Q: The target is a bacterial DUF4384 domain-containing protein, possibly just one domain of it, and the binder is a nanobody, numbered sequentially along its chain.

Target sequence: MKTSKFILGMLLLIFFVSSCYTRPPQQIPPEPLMVEVQVDKPIYRIGEFIVLTARSNQDCYLALYDISTVGEVTQIFPNRYAEDNLIRGGQIYRIPTQTDSFDYEVTGPPGIERVRAVCTQKNVNIVDPAMVSKQETFPYIQQTAPQFEQSLNQKLGTIPSEQWAEASITFQVQ

Starting nanobody: QVQLVESGGGLVQPGRSLRLSCAASGYISSSSSRAWYRQAPGKQRELVASISYSGNTYYADSVKGRFTISRDNGKNTVYLQMNSLKPEDTAVYYCNVFLPDYWGQGTQVTVSS

Computed backbone of the complex, before any changes:
Amino acid sequence: MKTSKFILGMLLLIFFVSSCYTRPPQQIPPEPLMVEVQVDKPIYRIGEFIVLTARSNQDCYLALYDISTVGEVTQIFPNRYAEDNLIRGGQIYRIPTQTDSFDYEVTGPPGIERVRAVCTQKNVNIVDPAMVSKQETFPYIQQTAPQFEQSLNQKLGTIPSEQWAEASITFQVQ
Amino acid sequence: QVQLVESGGGLVQPGRSLRLSCAASGYISSSSSRAWYRQAPGKQRELVASISYSGNTYYADSVKGRFTISRDNGKNTVYLQMNSLKPEDTAVYYCNVFLPDYWGQGTQVTVSS
């Protein structure tokens, strides 16, 4: 019901705006934004190549960060050879594709390596550009792993939660 | 190829409970999210509940507090406990693996007096 009532000082004027103001039937809320990433096997030997698969349920801008066994942080996607990071909801992406001109080689040393995926609805910087070295195939993040994790979490915390999603996967390096 | 098989559907009276199961006949990464969707006649398919690899859950507002999703990774199975069923829960229920995007054939749930 939309009701407007105005009382003016010189005249008592009562407006009844009687409308059947019905809200539209409550729509089923859309699914929350979601992203997943997987590696093609749980254990790699030094010198092997990693294939990642990723999927989101909505269009978003995907970034993949590798945290090596010793805490070095690299943006493995997008990169110099794969700059367009808009992925389509529902589509499964192999990263790298078989025709891409880059590979993800496991360099070690032995330990646990992690890939963190972040997908945002808008094309925003989620890592401070001043911390990113773009001279190499994969941008190097000039932060320790704890600094990177903290700064990324703080940045994501400034974005409405429905506008981004994250996932991570670990694998063993031998 | 992986096949997802739902079971546990049926005809029940309002206020009763059902437990749906979805078993997979093949390898699914334990890191993949599992979900239940439903589709009522003449309506679009909707997400009912999901559970991530780490156990984080999502529920549609229409089922929150009544339905519970769980997973048993050792049995490669996901469950939907549906309590306090209402006629509007009547639908075909489908289980889903998000990556690489597998779907079951569906199981009918009918809630009727």
């Amino acid at each position: 019901m939309k009701t407007s009532k105005f009382i003016l000082g010189m005249l008592l004027l009562i407006f009844f705006v009687s409308s059947c103001y019905t809200r539209p039937p409550q729509q089923i809320p859309p699914e929350p934004l979601m992203v997943e990433v997987q590696v093609d096997k749980p254990i790699y030997r030094i010198g092997e190549f990693i294939v990642l698969t990723a999927r989101s349920n909505q269009d978003c801008y995907l970034a993949l960060y590798d945290i090596s066994t010793v805490g070095e942080v690299t943006q493995i996607f997008p990169n110099r050879y794969a700059e367009d990071n808009l992925i389509r909801g529902g589509q499964i992406y192999r990263i790298p594709t078989q025709t891409d001109s880059f590979d993800y080689e496991v360099t070690g040393p032995p330990g646990i390596e992690r890939v963190r995926a972040v997908c945002t609805q808008k094309n925003v910087n989620i890592v401070d550009p001043a911390m990113v070295s773009k001279q190499e195939t994969f941008p190097y993040i000039q932060q320790t792993a704890p600094q990177f994790e903290q700064s990324l979490n703080q940045k994501l915390g400034t974005i409405p939660s429905e506008q981004w999603a994250e996932a991570s996967i670990t694998f063993q390096v031998q | 190829q992986v096949q997802l098989v739902e079971s546990g559907g049926g005809l029940v009276q309002p206020g009763r409970s059902l437990r749906l199961s979805c078993a997979a006949s093949g390898y699914i990464s334990s890191s993949s999210s599992r979900a239940w969707y439903r589709q009522a006649p003449g309506k679009q398919r909707e997400l009912v509940a999901s559970i991530s690899y780490s156990g984080n859950t999502y529920y549609a507002d229409s089922v929150k507090g009544r339905f519970t999703i769980s997973r048993d990774n050792g049995k490669n199975t996901v469950y939907l406990q549906m309590n306090s069923l209402k006629p509007e829960d009547t639908a075909v229920y489908y289980c889903n693996v998000f990556l690489p995007d597998y779907w079951g054939q569906g199981t009918q749930v009918t809630v009727s007096s």

Where do they meet?

A: The site spans target strands around E36, Q38 and R55, and loops carrying E31, P32 and M34. The binder's CDR3 lies against the strands, CDR1 reaches E36, and CDR2 and the framework meet the loop around E31. The structures are computed, and every outcome is a prediction that no experiment has checked. Each design is compared with the template, the best design so far.

Q: What does S32->H do in the binder's CDR1?

A: The modelled interface deteriorates. S32 only grazes the target's E36 and Q38, and with histidine there the binder has no reliable placement. The ring may need more room than this spot offers.

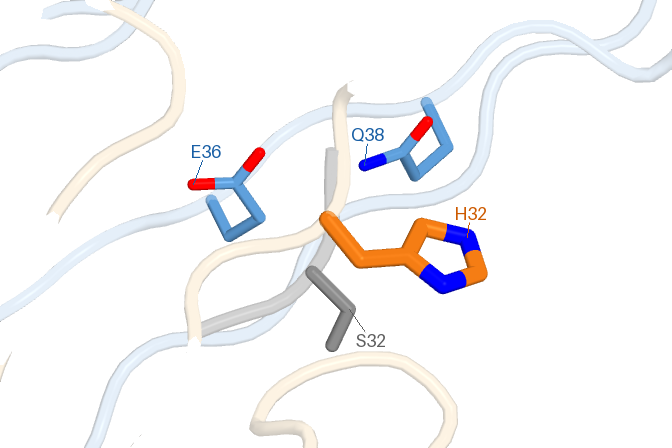
S32->H beside target E36 and Q38, with the old side chain gray, the new one orange and target residues blue. Only one of the repeated predictions is pictured each time, with dashes for its possible hydrogen bonds; the text counts only contacts that most of the models share.

Q: And S33->K, next door?

A: Predicted binding is essentially unchanged. S33 hydrogen-bonds to the target's E36 through both backbone and side chain. Lysine keeps the backbone bond, gives up the other and rests against target M34, while binder F98 gains contact with target V35. The gains and the loss seem to cancel, and the template stays.

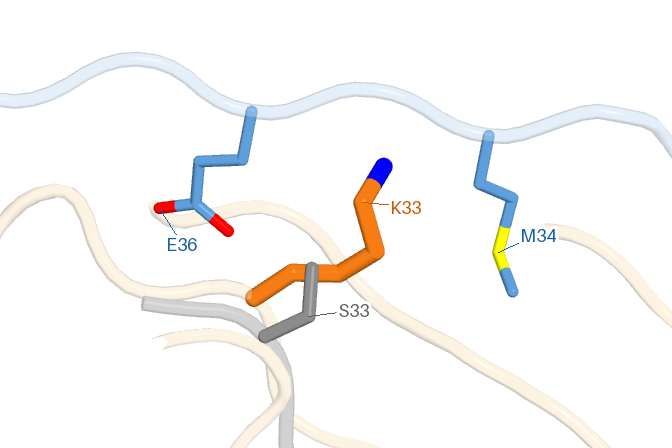
S33->K with target M34 and E36.

Q: What about F98->N together with D101->L, in CDR3?

A: The modelled interface deteriorates sharply. F98 nestles among the target's M34, E36, R55, S56 and N57, with a backbone hydrogen bond to R55, and D101 forms a salt bridge with that same arginine. The design removes both the aromatic ring and the negative charge, and no dependable binding mode remains. Either mutation could be responsible.

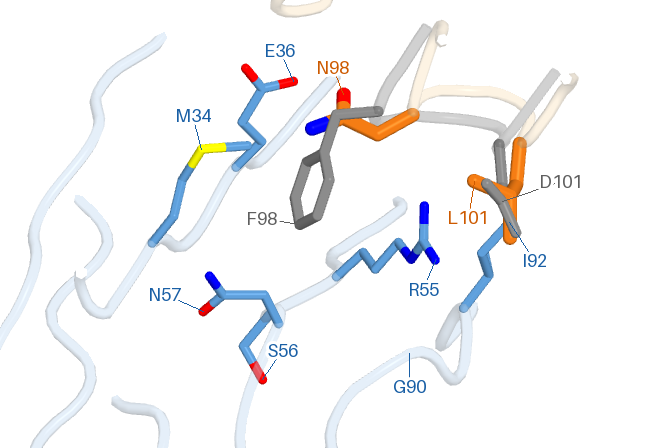
F98->N and D101->L laid onto the template's pose, with target residues including M34, E36, R55 and I92.

Q: How does Y58->R fare in CDR2?

A: It is predicted to weaken binding greatly. Y58 lies against the target's P32, and with arginine the position of the binder becomes uncertain. Aromatic rings stack well on proline, and a flexible, charged side chain is probably a poor substitute.

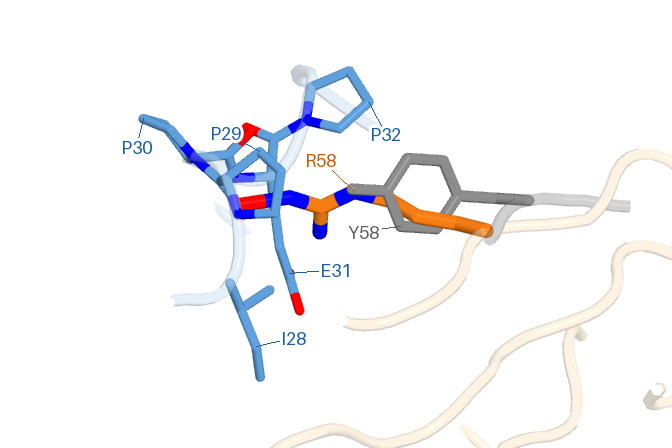
Y58->R beside the target stretch from I28 to P32.

Q: What happens with F98->Y?

A: The modelled interface deteriorates severely. Tyrosine adds only a hydroxyl, yet the fit against target M34, E36 and R55 to N57 gives way to an unreliable placement. The space around the ring may be too snug for the extra group, or may offer it no polar partner.

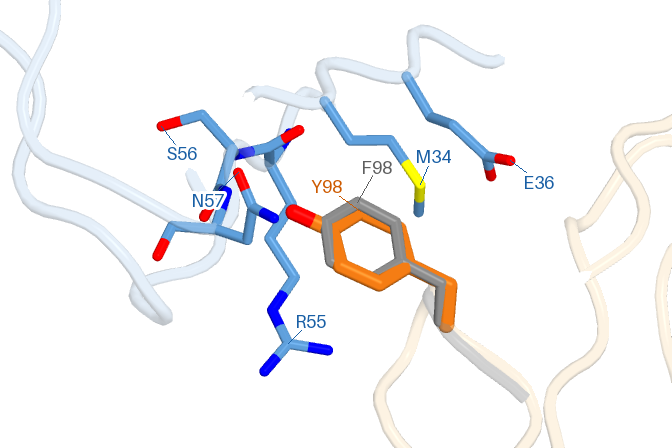
F98->Y laid onto the template's pose, with target M34, E36, R55, S56 and N57.

Q: And S33->R?

A: This is predicted to strengthen binding, and the design becomes the template. Arginine keeps the backbone bond to target E36 and trades serine's side-chain bond for contact with M34, while binder F98 picks up target V35. Lysine makes the same contacts, so they don't explain the difference. Arginine's broad, flat tip may suit this surface better, though no salt bridge with E36 appears.

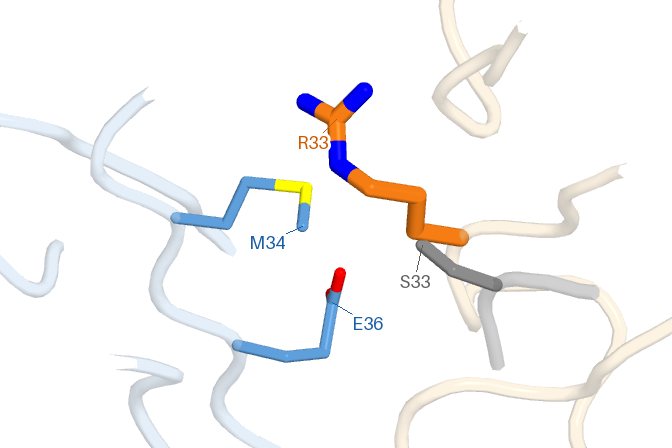
S33->R with target M34 and E36.

Q: What does F98->H do?

A: The modelled interface deteriorates badly. Phenylalanine now touches target M34 through E36 and R55 through N57, whereas histidine leaves the binder without a trustworthy position. Taken with tyrosine, this suggests that a ring alone is insufficient, and that it needs to be nonpolar and of phenylalanine's shape.

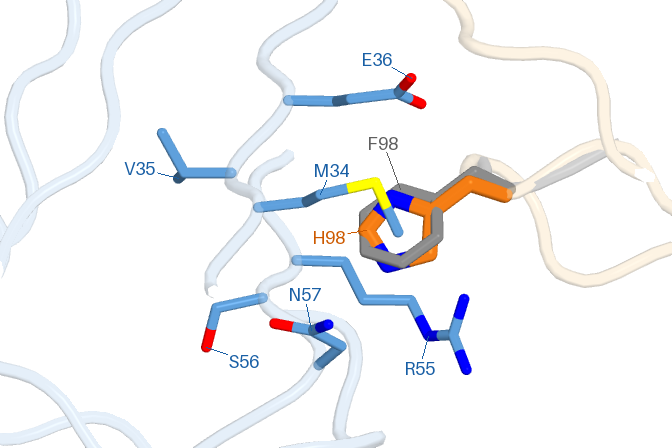
F98->H among target M34, V35, E36, R55, S56 and N57.

Q: How about D101->E?

A: It is predicted to weaken binding. Both acids lie against the target's R55 and form a salt bridge with it, so the contacts don't account for the decline. Glutamate's longer, more flexible chain may simply make the same pairing less comfortably.

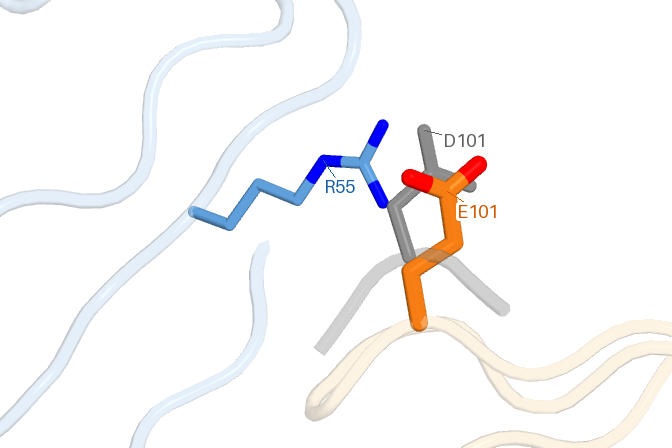
D101->E with target R55.

Q: What comes of S31->I in CDR1 with S54->D in CDR2?

A: The modelled interface improves, and both mutations enter the template. S31 only skims the target's E36, Q38 and I169, while isoleucine settles against Q38 and I169. S54 has no consistent partner, and aspartate just brushes target S168. Binder L99 also gains contact with target T53. The added nonpolar contact at 31 is a plausible cause, but neither mutation is seen alone, so the credit belongs to the pair.

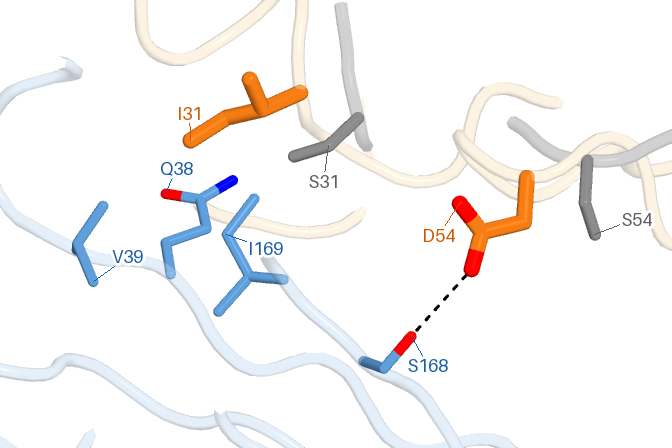
S31->I and S54->D with target Q38, V39, S168 and I169.

Q: And R33->I with N56->S?

A: Together they are predicted to weaken binding substantially. In this template R33 makes its backbone bond to target E36, while binder N56, in CDR2, has no lasting contact with the target. The design has no reliable placement. Position 33 is the likelier cause, though this pair cannot establish that.

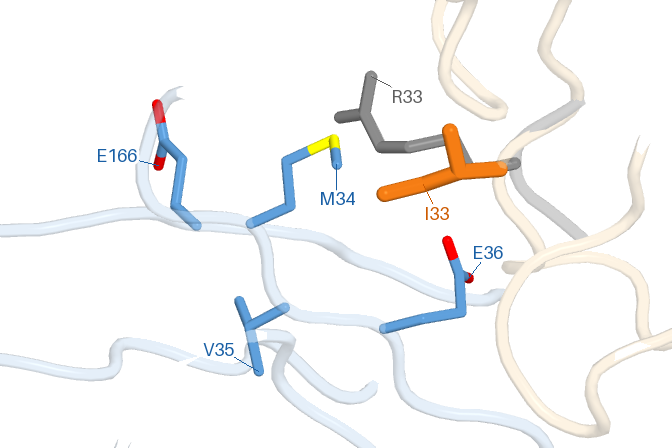
R33->I laid onto the template's pose, with target M34, V35, E36 and E166.

Q: What does R33->I do by itself?

A: The modelled interface again deteriorates sharply, with no settled binding mode, so this mutation is enough without N56->S. Isoleucine has the backbone atoms to bond with target E36, which points to its side chain. Serine, lysine and arginine are all polar and unbranched near the backbone, and a branched hydrocarbon may crowd the bond or sit poorly beside the acid.

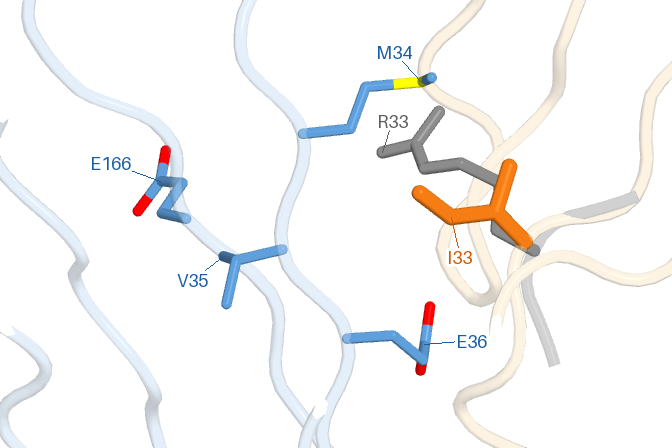
R33->I alone, laid onto the template's pose, with target M34, V35, E36 and E166.

Q: What about I28->M in the binder's CDR1?

A: The modelled interface holds about level. I28 makes a backbone hydrogen bond to the target's Q38, and methionine keeps it while adding contact with that residue. However, binder I31 loses touch with target I169, which may offset the gain. The template keeps isoleucine.

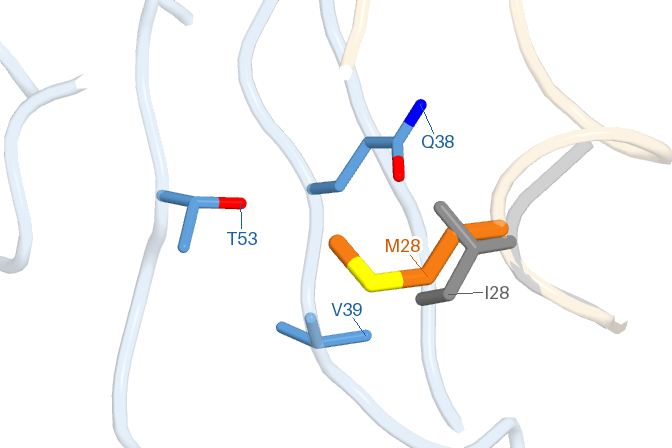
I28->M with target Q38, V39 and T53.

Q: How does Y27->P turn out?

A: It is predicted to weaken binding by a large margin. Y27, in CDR1, rests on the target's K41 and P42, whereas proline has no steady partner, and binder L99 loses target T53 as well. Removing the broad ring probably costs that patch, and proline's constrained backbone may also reshape the loop.

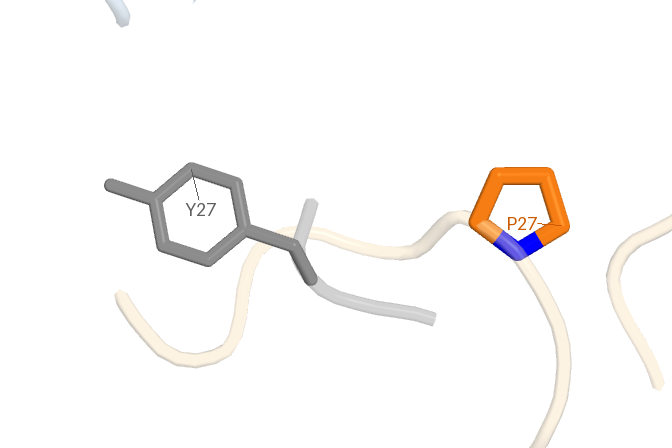
Y27->P with the old binder laid onto the new pose and no target residue close enough to draw.

Q: And I28->L?

A: The modelled interface improves, and leucine joins the template. Like methionine, it keeps the backbone bond to target Q38 and adds contact there, but this time binder I31 stays on target I169. Binder L99 does lose target T53. Leucine branches farther from the backbone than isoleucine and is more compact than methionine, which may let it reach Q38 without disturbing its neighbor.

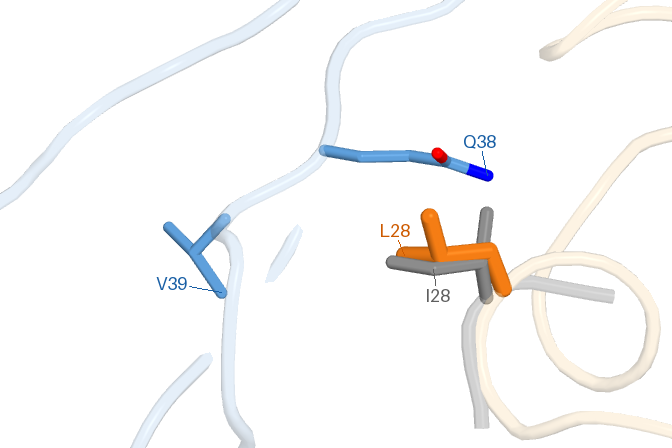
I28->L with target Q38 and V39.

Q: What is the effect of R33->W with L99->N?

A: The modelled interface deteriorates steeply, and the binder's placement becomes uncertain. R33 touches target M34 and bonds to E36. L99, in CDR3, sits among target E36, V37, Q38, A54 and I92, with a backbone hydrogen bond to Q38. Tryptophan may be too bulky at 33, and asparagine too polar for the partly hydrophobic patch at 99, but their effects cannot be separated.

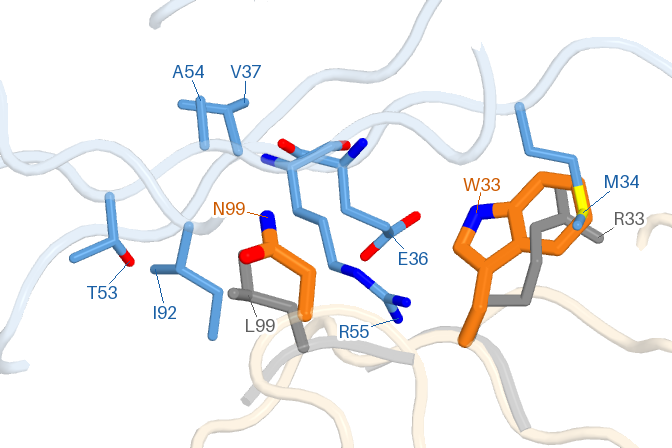
R33->W and L99->N laid onto the template's pose, with target residues including M34, E36, V37, A54 and I92.

Q: What does P100->V do in CDR3?

A: It is predicted to weaken binding. Proline and valine both only graze target I92, and the changes lie elsewhere. Binder L28 loses its bond and contact with target Q38, and R33 leaves M34. In exchange, binder I31 makes a backbone bond to Q38, S32 bonds to E36 and L99 regains T53. Proline may hold CDR3 in a shape that lets CDR1 sit more favorably.

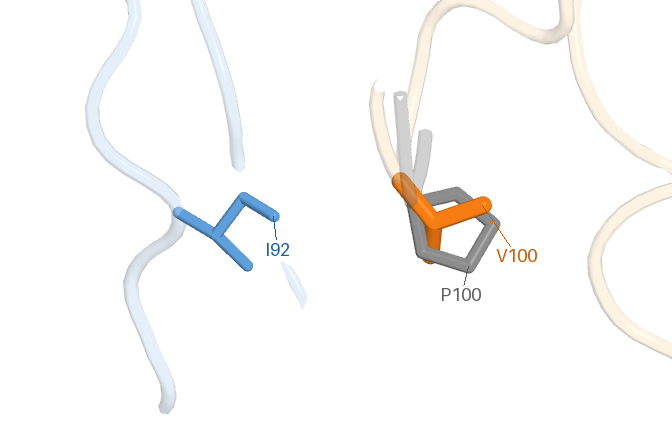
P100->V near target I92, with the old binder laid onto the new pose.

Q: And S32->W?

A: The modelled interface deteriorates drastically. Serine's light touch on target E36 and Q38 gives way to a complex with no dependable arrangement. As with histidine, the likely problem is bulk: a residue can make little contact and still have no room to grow.

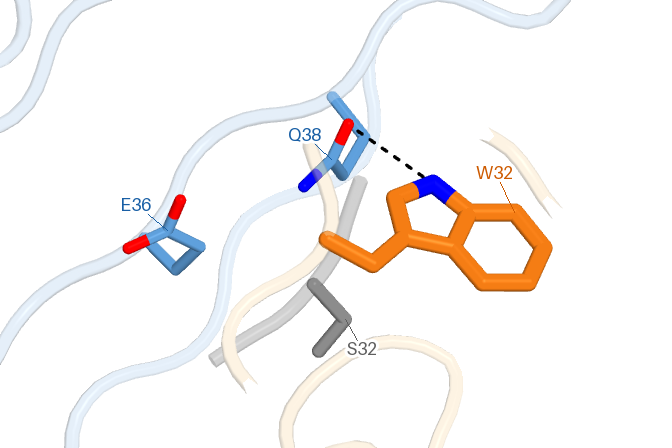
S32->W beside target E36 and Q38.

Q: Which design comes out best overall?

A: The template carrying I28->L, S31->I, S33->R and S54->D. Its modelled interface is confidently placed and greatly improved over the start.

Final nanobody: QVQLVESGGGLVQPGRSLRLSCAASGYLSSISRRAWYRQAPGKQRELVASISYDGNTYYADSVKGRFTISRDNGKNTVYLQMNSLKPEDTAVYYCNVFLPDYWGQGTQVTVSS

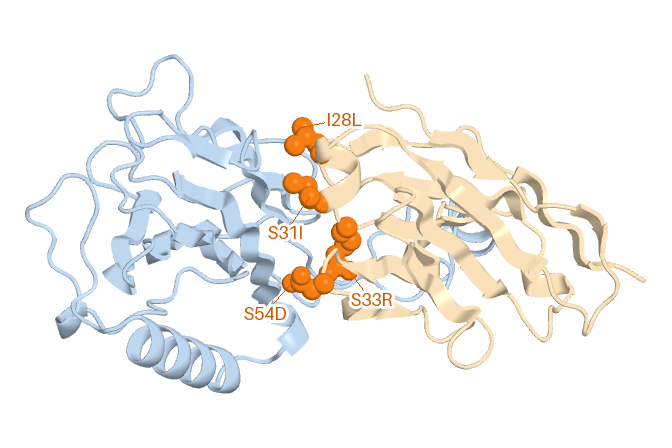
The whole final complex, with the target pale blue, the binder pale orange and the side chains that differ from the start as orange spheres.

Q: So what does this target want from a binder?

A: The predictions favor backbone hydrogen bonds to the target's E36, Q38 and R55, surrounded by closely fitting side chains. In CDR3, that means phenylalanine at 98 and aspartate, rather than glutamate, at 101 for the salt bridge with R55. Proline is preferred at 100, and L99 covers the patch around target V37, A54 and I92, though it is never changed alone.

In CDR1, they favor tyrosine at 27 against target K41 and P42, leucine at 28 against Q38, a small residue at 32, and arginine at 33 beside M34 and E36. Isoleucine at 31 reaches target I169, with its benefit seen only alongside D54. In CDR2, they favor tyrosine at 58 on target P32. Framework Y37 and L47 meet target E31, but no design probes them.

The predictions argue against polar rings at binder position 98, bulky rings at 32, isoleucine at 33, proline at 27 and arginine at 58. Even a mutation that preserves a contact, or one at a position that hardly meets the target, can be predicted to weaken binding.